# Tuning an antibody Fv against a relaxase domain protein

The target is a relaxase/mobilization nuclease domain-containing protein from Gammaproteobacteria.

Target sequence: MDYLLNKPDDTAQILQGDPRLSQSIADSLYFNNTYTAGCLSFEESDLPEIQKREIMARFEKAMFAGLEPEQYNIAWVQHTDKGRLELNFVIPNVEMTSGKRLQP

Starting Fv, numbered sequentially along each chain: VH: EVQLVESGGGLVQPGGSLRLSCAASGFSVFINRVHWVRQAPGKGLEWVASIMVIALTEYYADSVKGRFTISADTSKNTAYLQMNSLRAEDTAVYYCARLHGGALDYWGQGTLVTVSS VL: DIQMTQSPSSLSASVGDRVTITCRASQRVDDDNRLAWYQQKPGKAPKLLIYSASTLQSGVPSRFSGSRSGTDFTLTISSLQPEDFATYYCQQSYDGGELTFGQGTKVEIK

Here is the predicted structure of the unmutated complex.
């Protein structure tokens, strides 16, 4: 989690969700590979906030096809410290209503 | 295991049209930017167009704006270049390539387009 | 708007020579480290050598290096090998997903 949030000059910004909660959920799981993390990388230095929300929504619809929003947890953190926009995500590998493993 | 395979090249008359395909494997065209780059016989590399599906962003070189359209079919993991109103100067080998970290780290082997009467 | 001027257009060198190729951007861009170098052999697709101006791509021999001074970017081959006969291109990326290539430098082995 520190890699997501500890960046110089306010170049890390939480866009959606709560990364600390997502980590806490993952830390509570009893099985292996408790979370999935990744990054969407862009050539642009930034994008409009509305477009970023749309990108995150399109990603979630593809990743969690067939699930309702209460069935999963995800957090998004923006990085700009490399001069290009990155949208980082973390997903606890659990289906939230049942407590069973989720493979996103 | 990242691979890109171009197809659809051939001989066409000026004013004609062709559609090139770039079949990708080992990465997703939905979340990665894919570029088309061309090289005329005996000449250097010229950037043509790029697409990133999830961002809904497409960019074109000035030399092809209005004539070429880049697109993708995520279900087939394939990018396309629709080339209309072709000119002799569009004769080239067309490569597709994956962008990573501001550079094109994987390239296809290219497909030849010849525009001649 | 950014043009890349590459020099020389060609050169001849012997095995073991140190070879230097320069690429100049027409103006400073916000992300000056978005420069890449490619090697292309006849009949083959280009191969990435250097990205971010100075970072060596995986699997590329350490005799290749990249550096920057202002708007001048340099590719150096410290000890030329027979397999280094090729044409070399620099490439700059702009904010917004567009790319620009230099015109190329042909390296011939004596």

Every structure and effect on binding here is a computational prediction rather than a measurement.

## Variant 1

With VH M52V + I54W in CDR-H2, the Fv is predicted to end up binding far worse. In the starting design, VH M52 rests on target F42, and VH I54 on target I55 and F59. The variant cannot be placed reliably, so a poorer fit to this hydrophobic patch is only an inference.

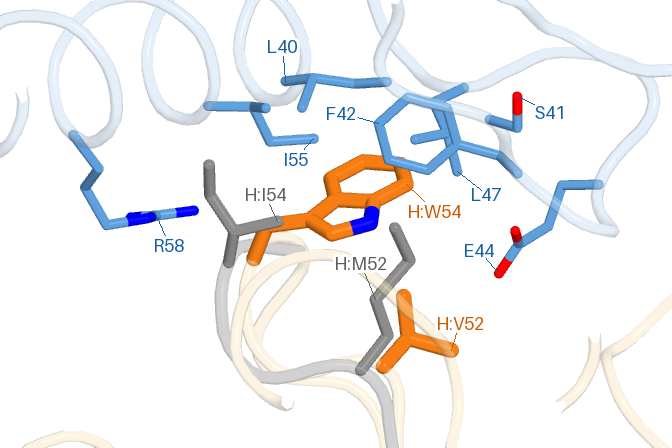
VH M52V + I54W laid onto the earlier pose near target F42 and I55, with old side chains gray, new ones orange and target residues blue. Only one of the repeated predictions is pictured each time, with dashes for its possible hydrogen bonds; some don't hold up in repeat predictions, and the text doesn't count them.

## Variant 2

What VH A55N + VH G101Y + VL G97H does is reduce predicted binding. VH A55 in CDR-H2 originally meets target F42 and Q51, while the CDR3 glycines hardly reach the target. The new pose is uncertain, leaving the cause open.

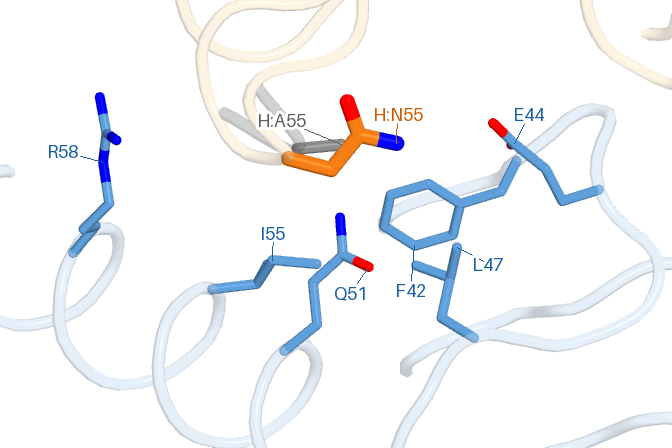
VH A55N near target F42, Q51 and I55.

## Variant 3

Under VH H35K in CDR-H1, modelled affinity moves sharply upward. The histidine has no stable partner, whereas the lysine forms a salt bridge with target E43. VH R33 now also pairs with E43, and VH F30 gains contact with target A62, although VH A55 leaves target F42. A longer, reliably positive side chain probably suits this acidic loop. This variant becomes the incumbent, the design on which further mutations are made.

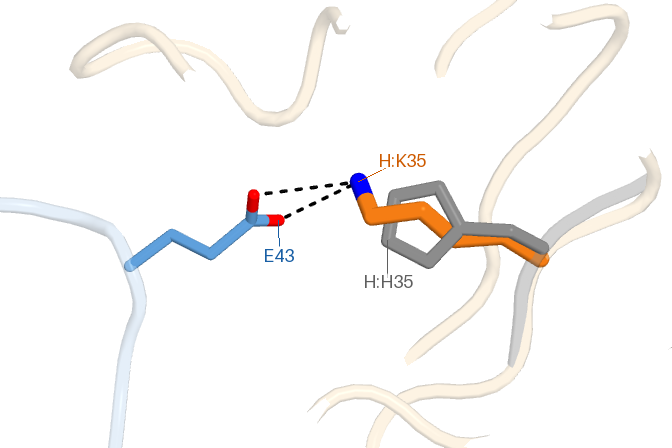
VH H35K beside target E43.

## Variant 4

The computed call on VH Y59L + G101R is favorable. VH position 59 in CDR-H2 gives up its hydrogen bond to target E44, while VH R101 in CDR-H3 gains one from its backbone to target R84. Replacing a flexible glycine may steady the loop, but neither mutation is tested alone. Both carry forward.

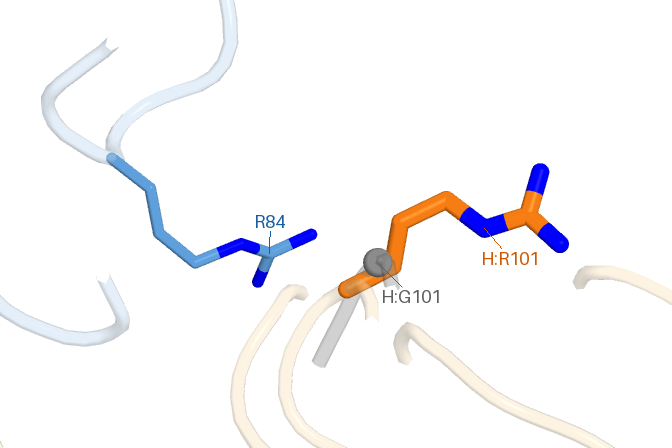
VH G101R beside target R84.

## Variant 5

As for VH R33K + A55V + L56F, predicted binding ends up far weaker. In the incumbent, VH R33 in CDR-H1 bridges to target E43 and E44, while VH A55 and L56 lie against the target helix. Lysine keeps the charge without arginine's broad hydrogen-bonding head, but no dependable pose emerges to show whether that matters.

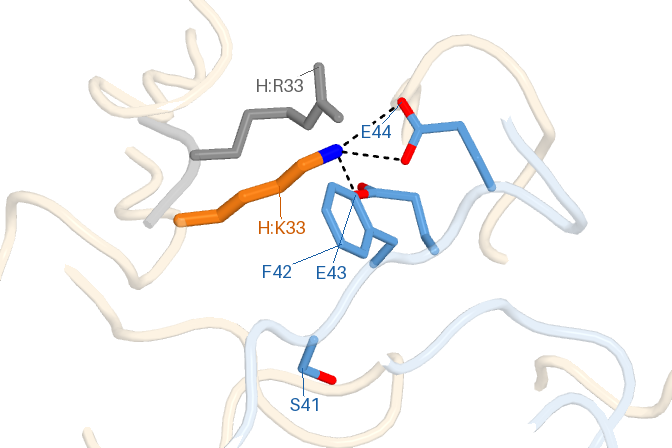
VH R33K near target E43 and E44.

## Variant 6

VL N33T + D95T lowers expected binding. VL N33 in CDR-L1 hydrogen-bonds with target K82 and R84, and VL D95 in CDR-L3 with target S45. The threonines only graze these loops, suggesting that their polar groups fall short.

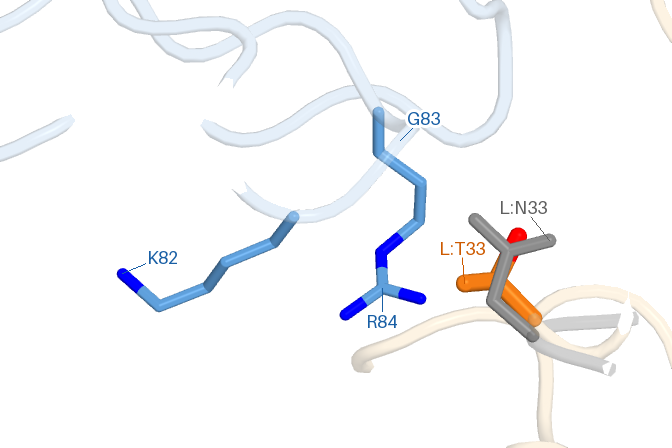
VL N33T near target K82, G83 and R84.

## Variant 7

Under VH I31V + VH L99G + VL R34N, predicted affinity falls. VH V31 still touches target L40, but glycine at VH 99 largely loses the packing against target E43. VL N34 trades hydrogen bonds to the target's E43 and G83 backbone for bonding to R84. A looser hold around E43 is a plausible cause.

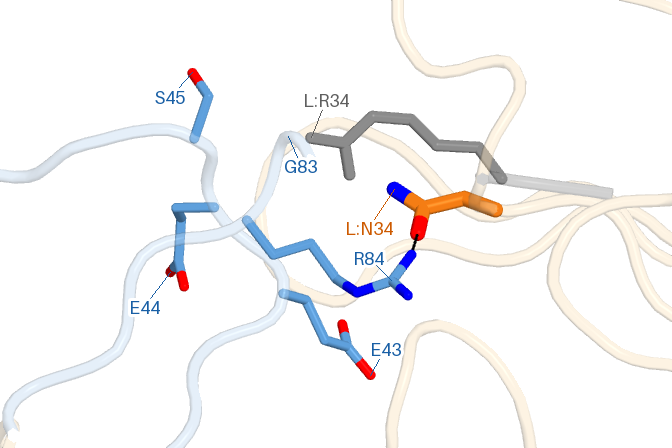
VL R34N near target E43, G83 and R84.

## Variant 8

For VH F30Y in CDR-H1, the prediction is strongly unfavorable. Phenylalanine lies against target R58 and A62, which tyrosine scarcely reaches. The only addition is a hydroxyl, so its bulk or polarity seems poorly tolerated against this helix.

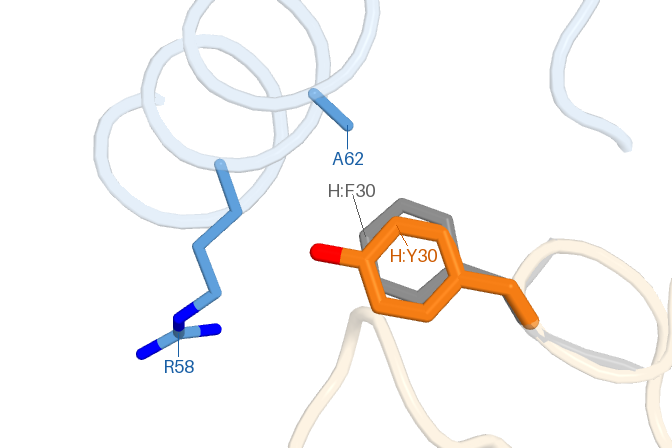
VH F30Y beside target R58 and A62.

## Variant 9

With VH L56E + VH L99I + VL Y94S, the Fv is predicted to bind better. VH E56 in CDR-H2 keeps the packing against target R58 and adds a salt bridge to it. VH I99 still meets target E43, and VL position 94 has no lasting contact before or after. The charge pair is the likeliest explanation, though it is not isolated. All three mutations join the incumbent.

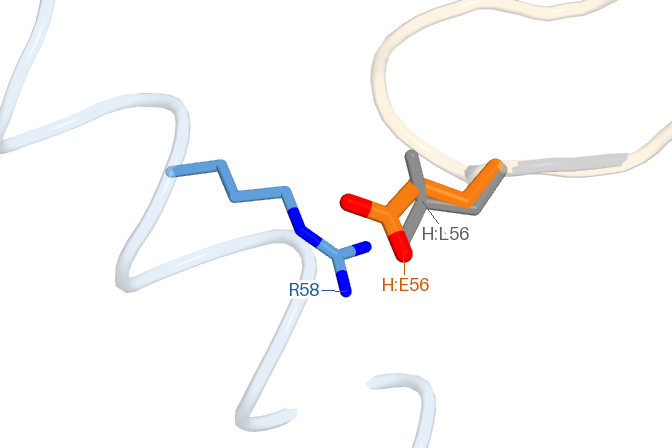
VH L56E beside target R58.

## Variant 10

What VH R33N + G102Q does is weaken modelled binding. VH N33 hydrogen-bonds to target E43 but loses the salt bridges to E43 and E44. VH Q102 in CDR-H3 gains contacts with the target's E43 backbone and R84, apparently too little to compensate.

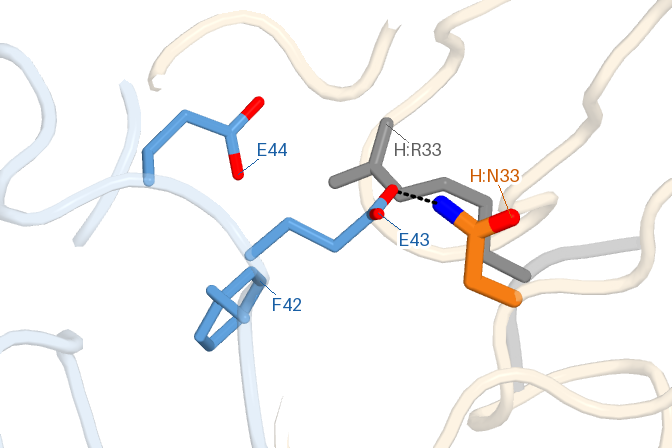
VH R33N near target E43 and E44.

## Variant 11

Under VH R33H + VL R34Q + VL D95K, computed affinity drops steeply. VH H33 touches target F42 and E43 without salt bridges, and VL Q34 bonds to target R84 instead of the E43 backbone. VL K95 loses the bonds to target S45, meeting E44 backbone to backbone. Together these changes probably loosen the grip on the acidic loop.

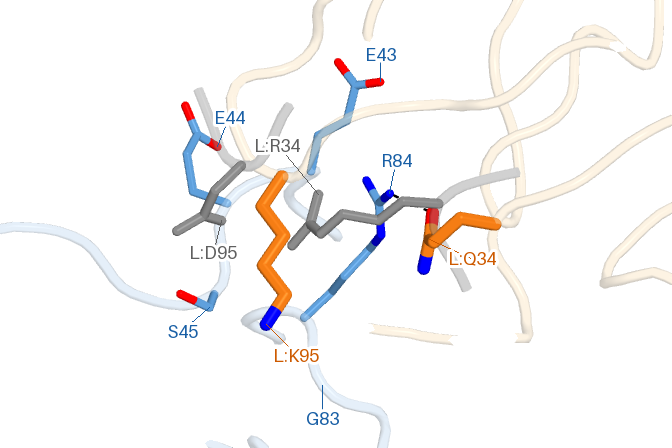
VL R34Q + D95K near target E43, E44, S45 and R84.

## Variant 12

The computed verdict on VL S93M in CDR-L3 is unfavorable. Serine has no steady contact, while methionine reaches target E43. However, the VH R101 backbone loses its bond to target R84. Added bulk may disturb its neighbors by more than the new contact is worth.

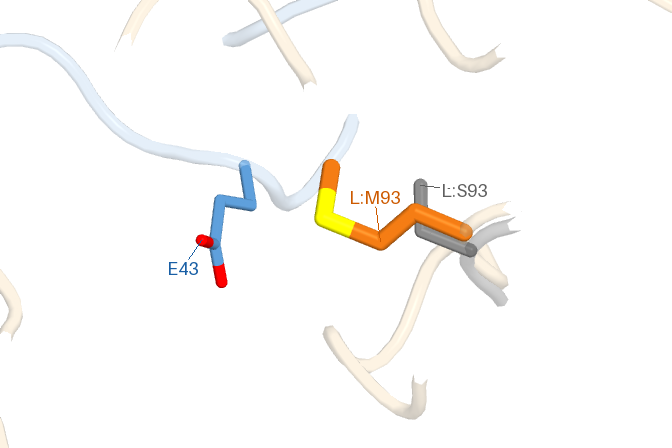
VL S93M beside target E43.

## Variant 13

As for VH T57V + VL D95W, binding is expected to end up much worse. VH T57 in CDR-H2 only brushes target Q51, whereas VL D95 bonds to target S45. A bulky indole is probably a poor substitute for that carboxylate, though the pose is too uncertain to tell.

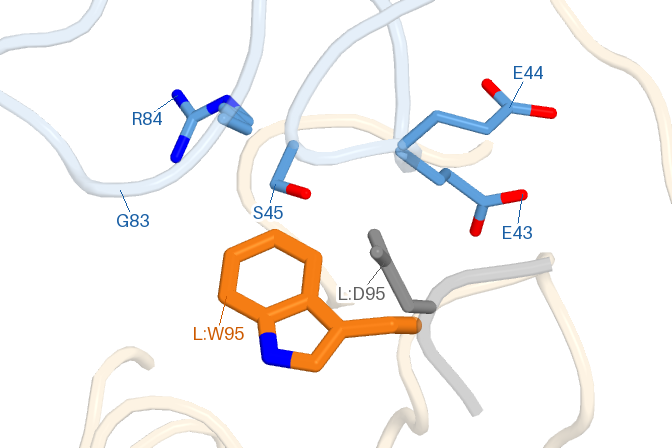
VL D95W near target E44 and S45.

## Variant 14

VH K35R + VL N33Y greatly reduces predicted binding. VH R35 retains the salt bridge to target E43, while VL Y33 leaves target K82 and lies across E43, G83 and R84. VH R33 loses its packing on E43, and VH R101 its bond to R84. Crowding is possible, but the contacts do not explain so large a loss.

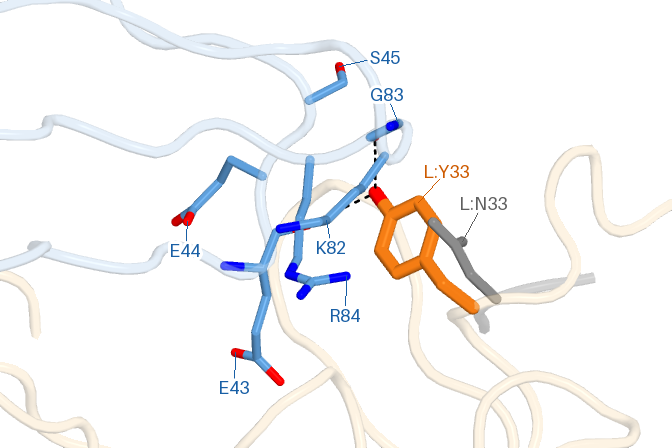
VL N33Y near target E43, K82, G83 and R84.

## Variant 15

Under VH I54V + VL D95E + VL L99Q, modelled affinity moves downward. VH V54 keeps its helix contacts, but VH F30 loses target R58 and VH A55 its bond to target Q51. The longer VL E95 still bonds to target S45, though no longer to its backbone, and VL Q99 in CDR-L3 stays peripheral. Even conservative changes appear to upset the fit.

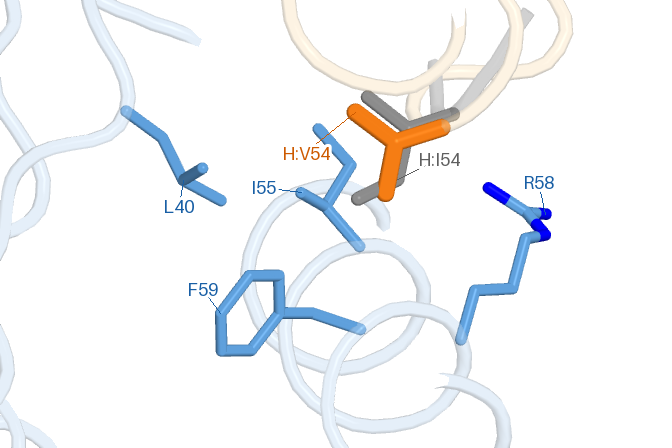
VH I54V near target I55, R58 and F59.

## Variant 16

For VH F30L + VH I54V + VL G97F, the computed call is strongly unfavorable. The VH mutations shrink side chains that cover target I55, R58, F59 and A62, while VL F97 adds bulk where glycine skims target E43. Without a trustworthy pose, either change could be responsible.

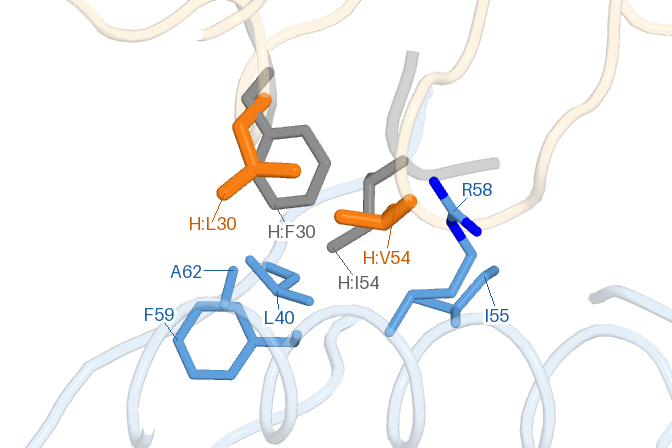
VH F30L + I54V near target I55, R58, F59 and A62.

## Variant 17

With VH I99E + R101Y in CDR-H3, the Fv is predicted to bind worse. VH Y101 keeps the backbone bond to target R84 and adds a hydrogen bond to target E86. VH E99, however, puts a negative charge against target E43, and repulsion plausibly outweighs that gain.

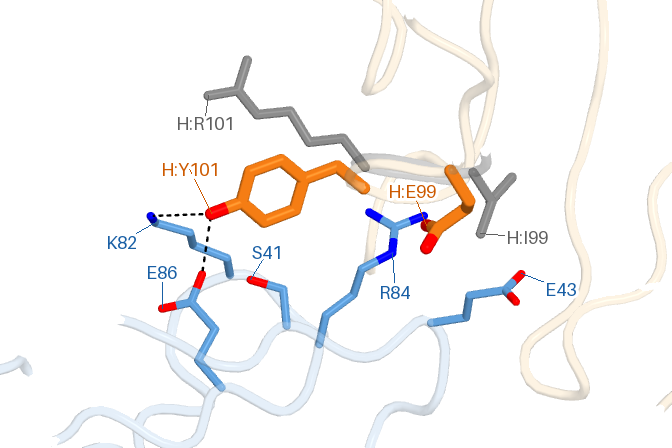
VH I99E + R101Y near target E43, R84 and E86.

## Variant 18

What VH K35I + VL N33W does is lower expected binding. VH I35 loses the salt bridge to target E43, as does VH R33. VL W33 lies on target E43, G83 and R84 without asparagine's hydrogen bonds. Packing seems unable to replace these polar interactions.

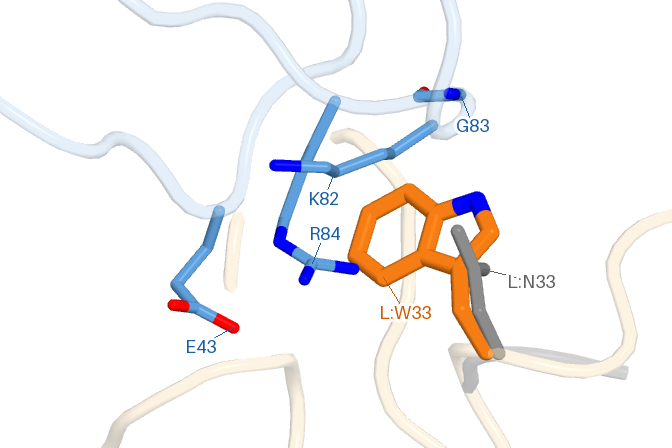
VL N33W near target E43, G83 and R84.

## The resulting design

Variant 9 is the best overall and is predicted to bind far better than the start. It carries VH H35K + L56E + Y59L + L99I + G101R and VL Y94S.

Final sequence: VH: EVQLVESGGGLVQPGGSLRLSCAASGFSVFINRVKWVRQAPGKGLEWVASIMVIAETELYADSVKGRFTISADTSKNTAYLQMNSLRAEDTAVYYCARIHRGALDYWGQGTLVTVSS VL: DIQMTQSPSSLSASVGDRVTITCRASQRVDDDNRLAWYQQKPGKAPKLLIYSASTLQSGVPSRFSGSRSGTDFTLTISSLQPEDFATYYCQQSSDGGELTFGQGTKVEIK

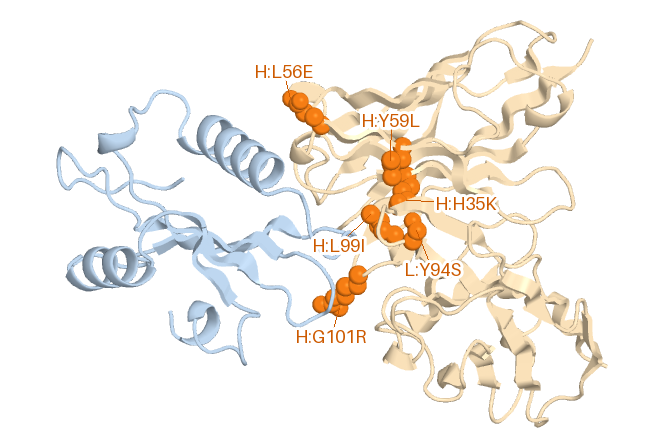
The final complex, with the target pale blue, the Fv pale orange and side chains that differ from the start as orange spheres.

## What this target wants

The predictions favor positive charge facing target E43 and E44: arginine at VH 33 and lysine at VH 35, the only gain traced to a single mutation. An aliphatic residue suits nearby VH 99.

Toward target L40, F42 and the helix, they favor a hydrophobic surface of VH F30, I31, M52, I54 and A55, with VH E56 pairing with target R58. Along the target loops, they favor hydrogen bonds from VL N33, R34 and D95 and from the VH R101 backbone.

They disfavor tyrosine at VH 30 and methionine at VL 93. Less directly, since these mutations come in combinations, they argue against losing charge at VH 33 or 35, an acid at VH 99, aromatics at VL 33 and replacing VL D95.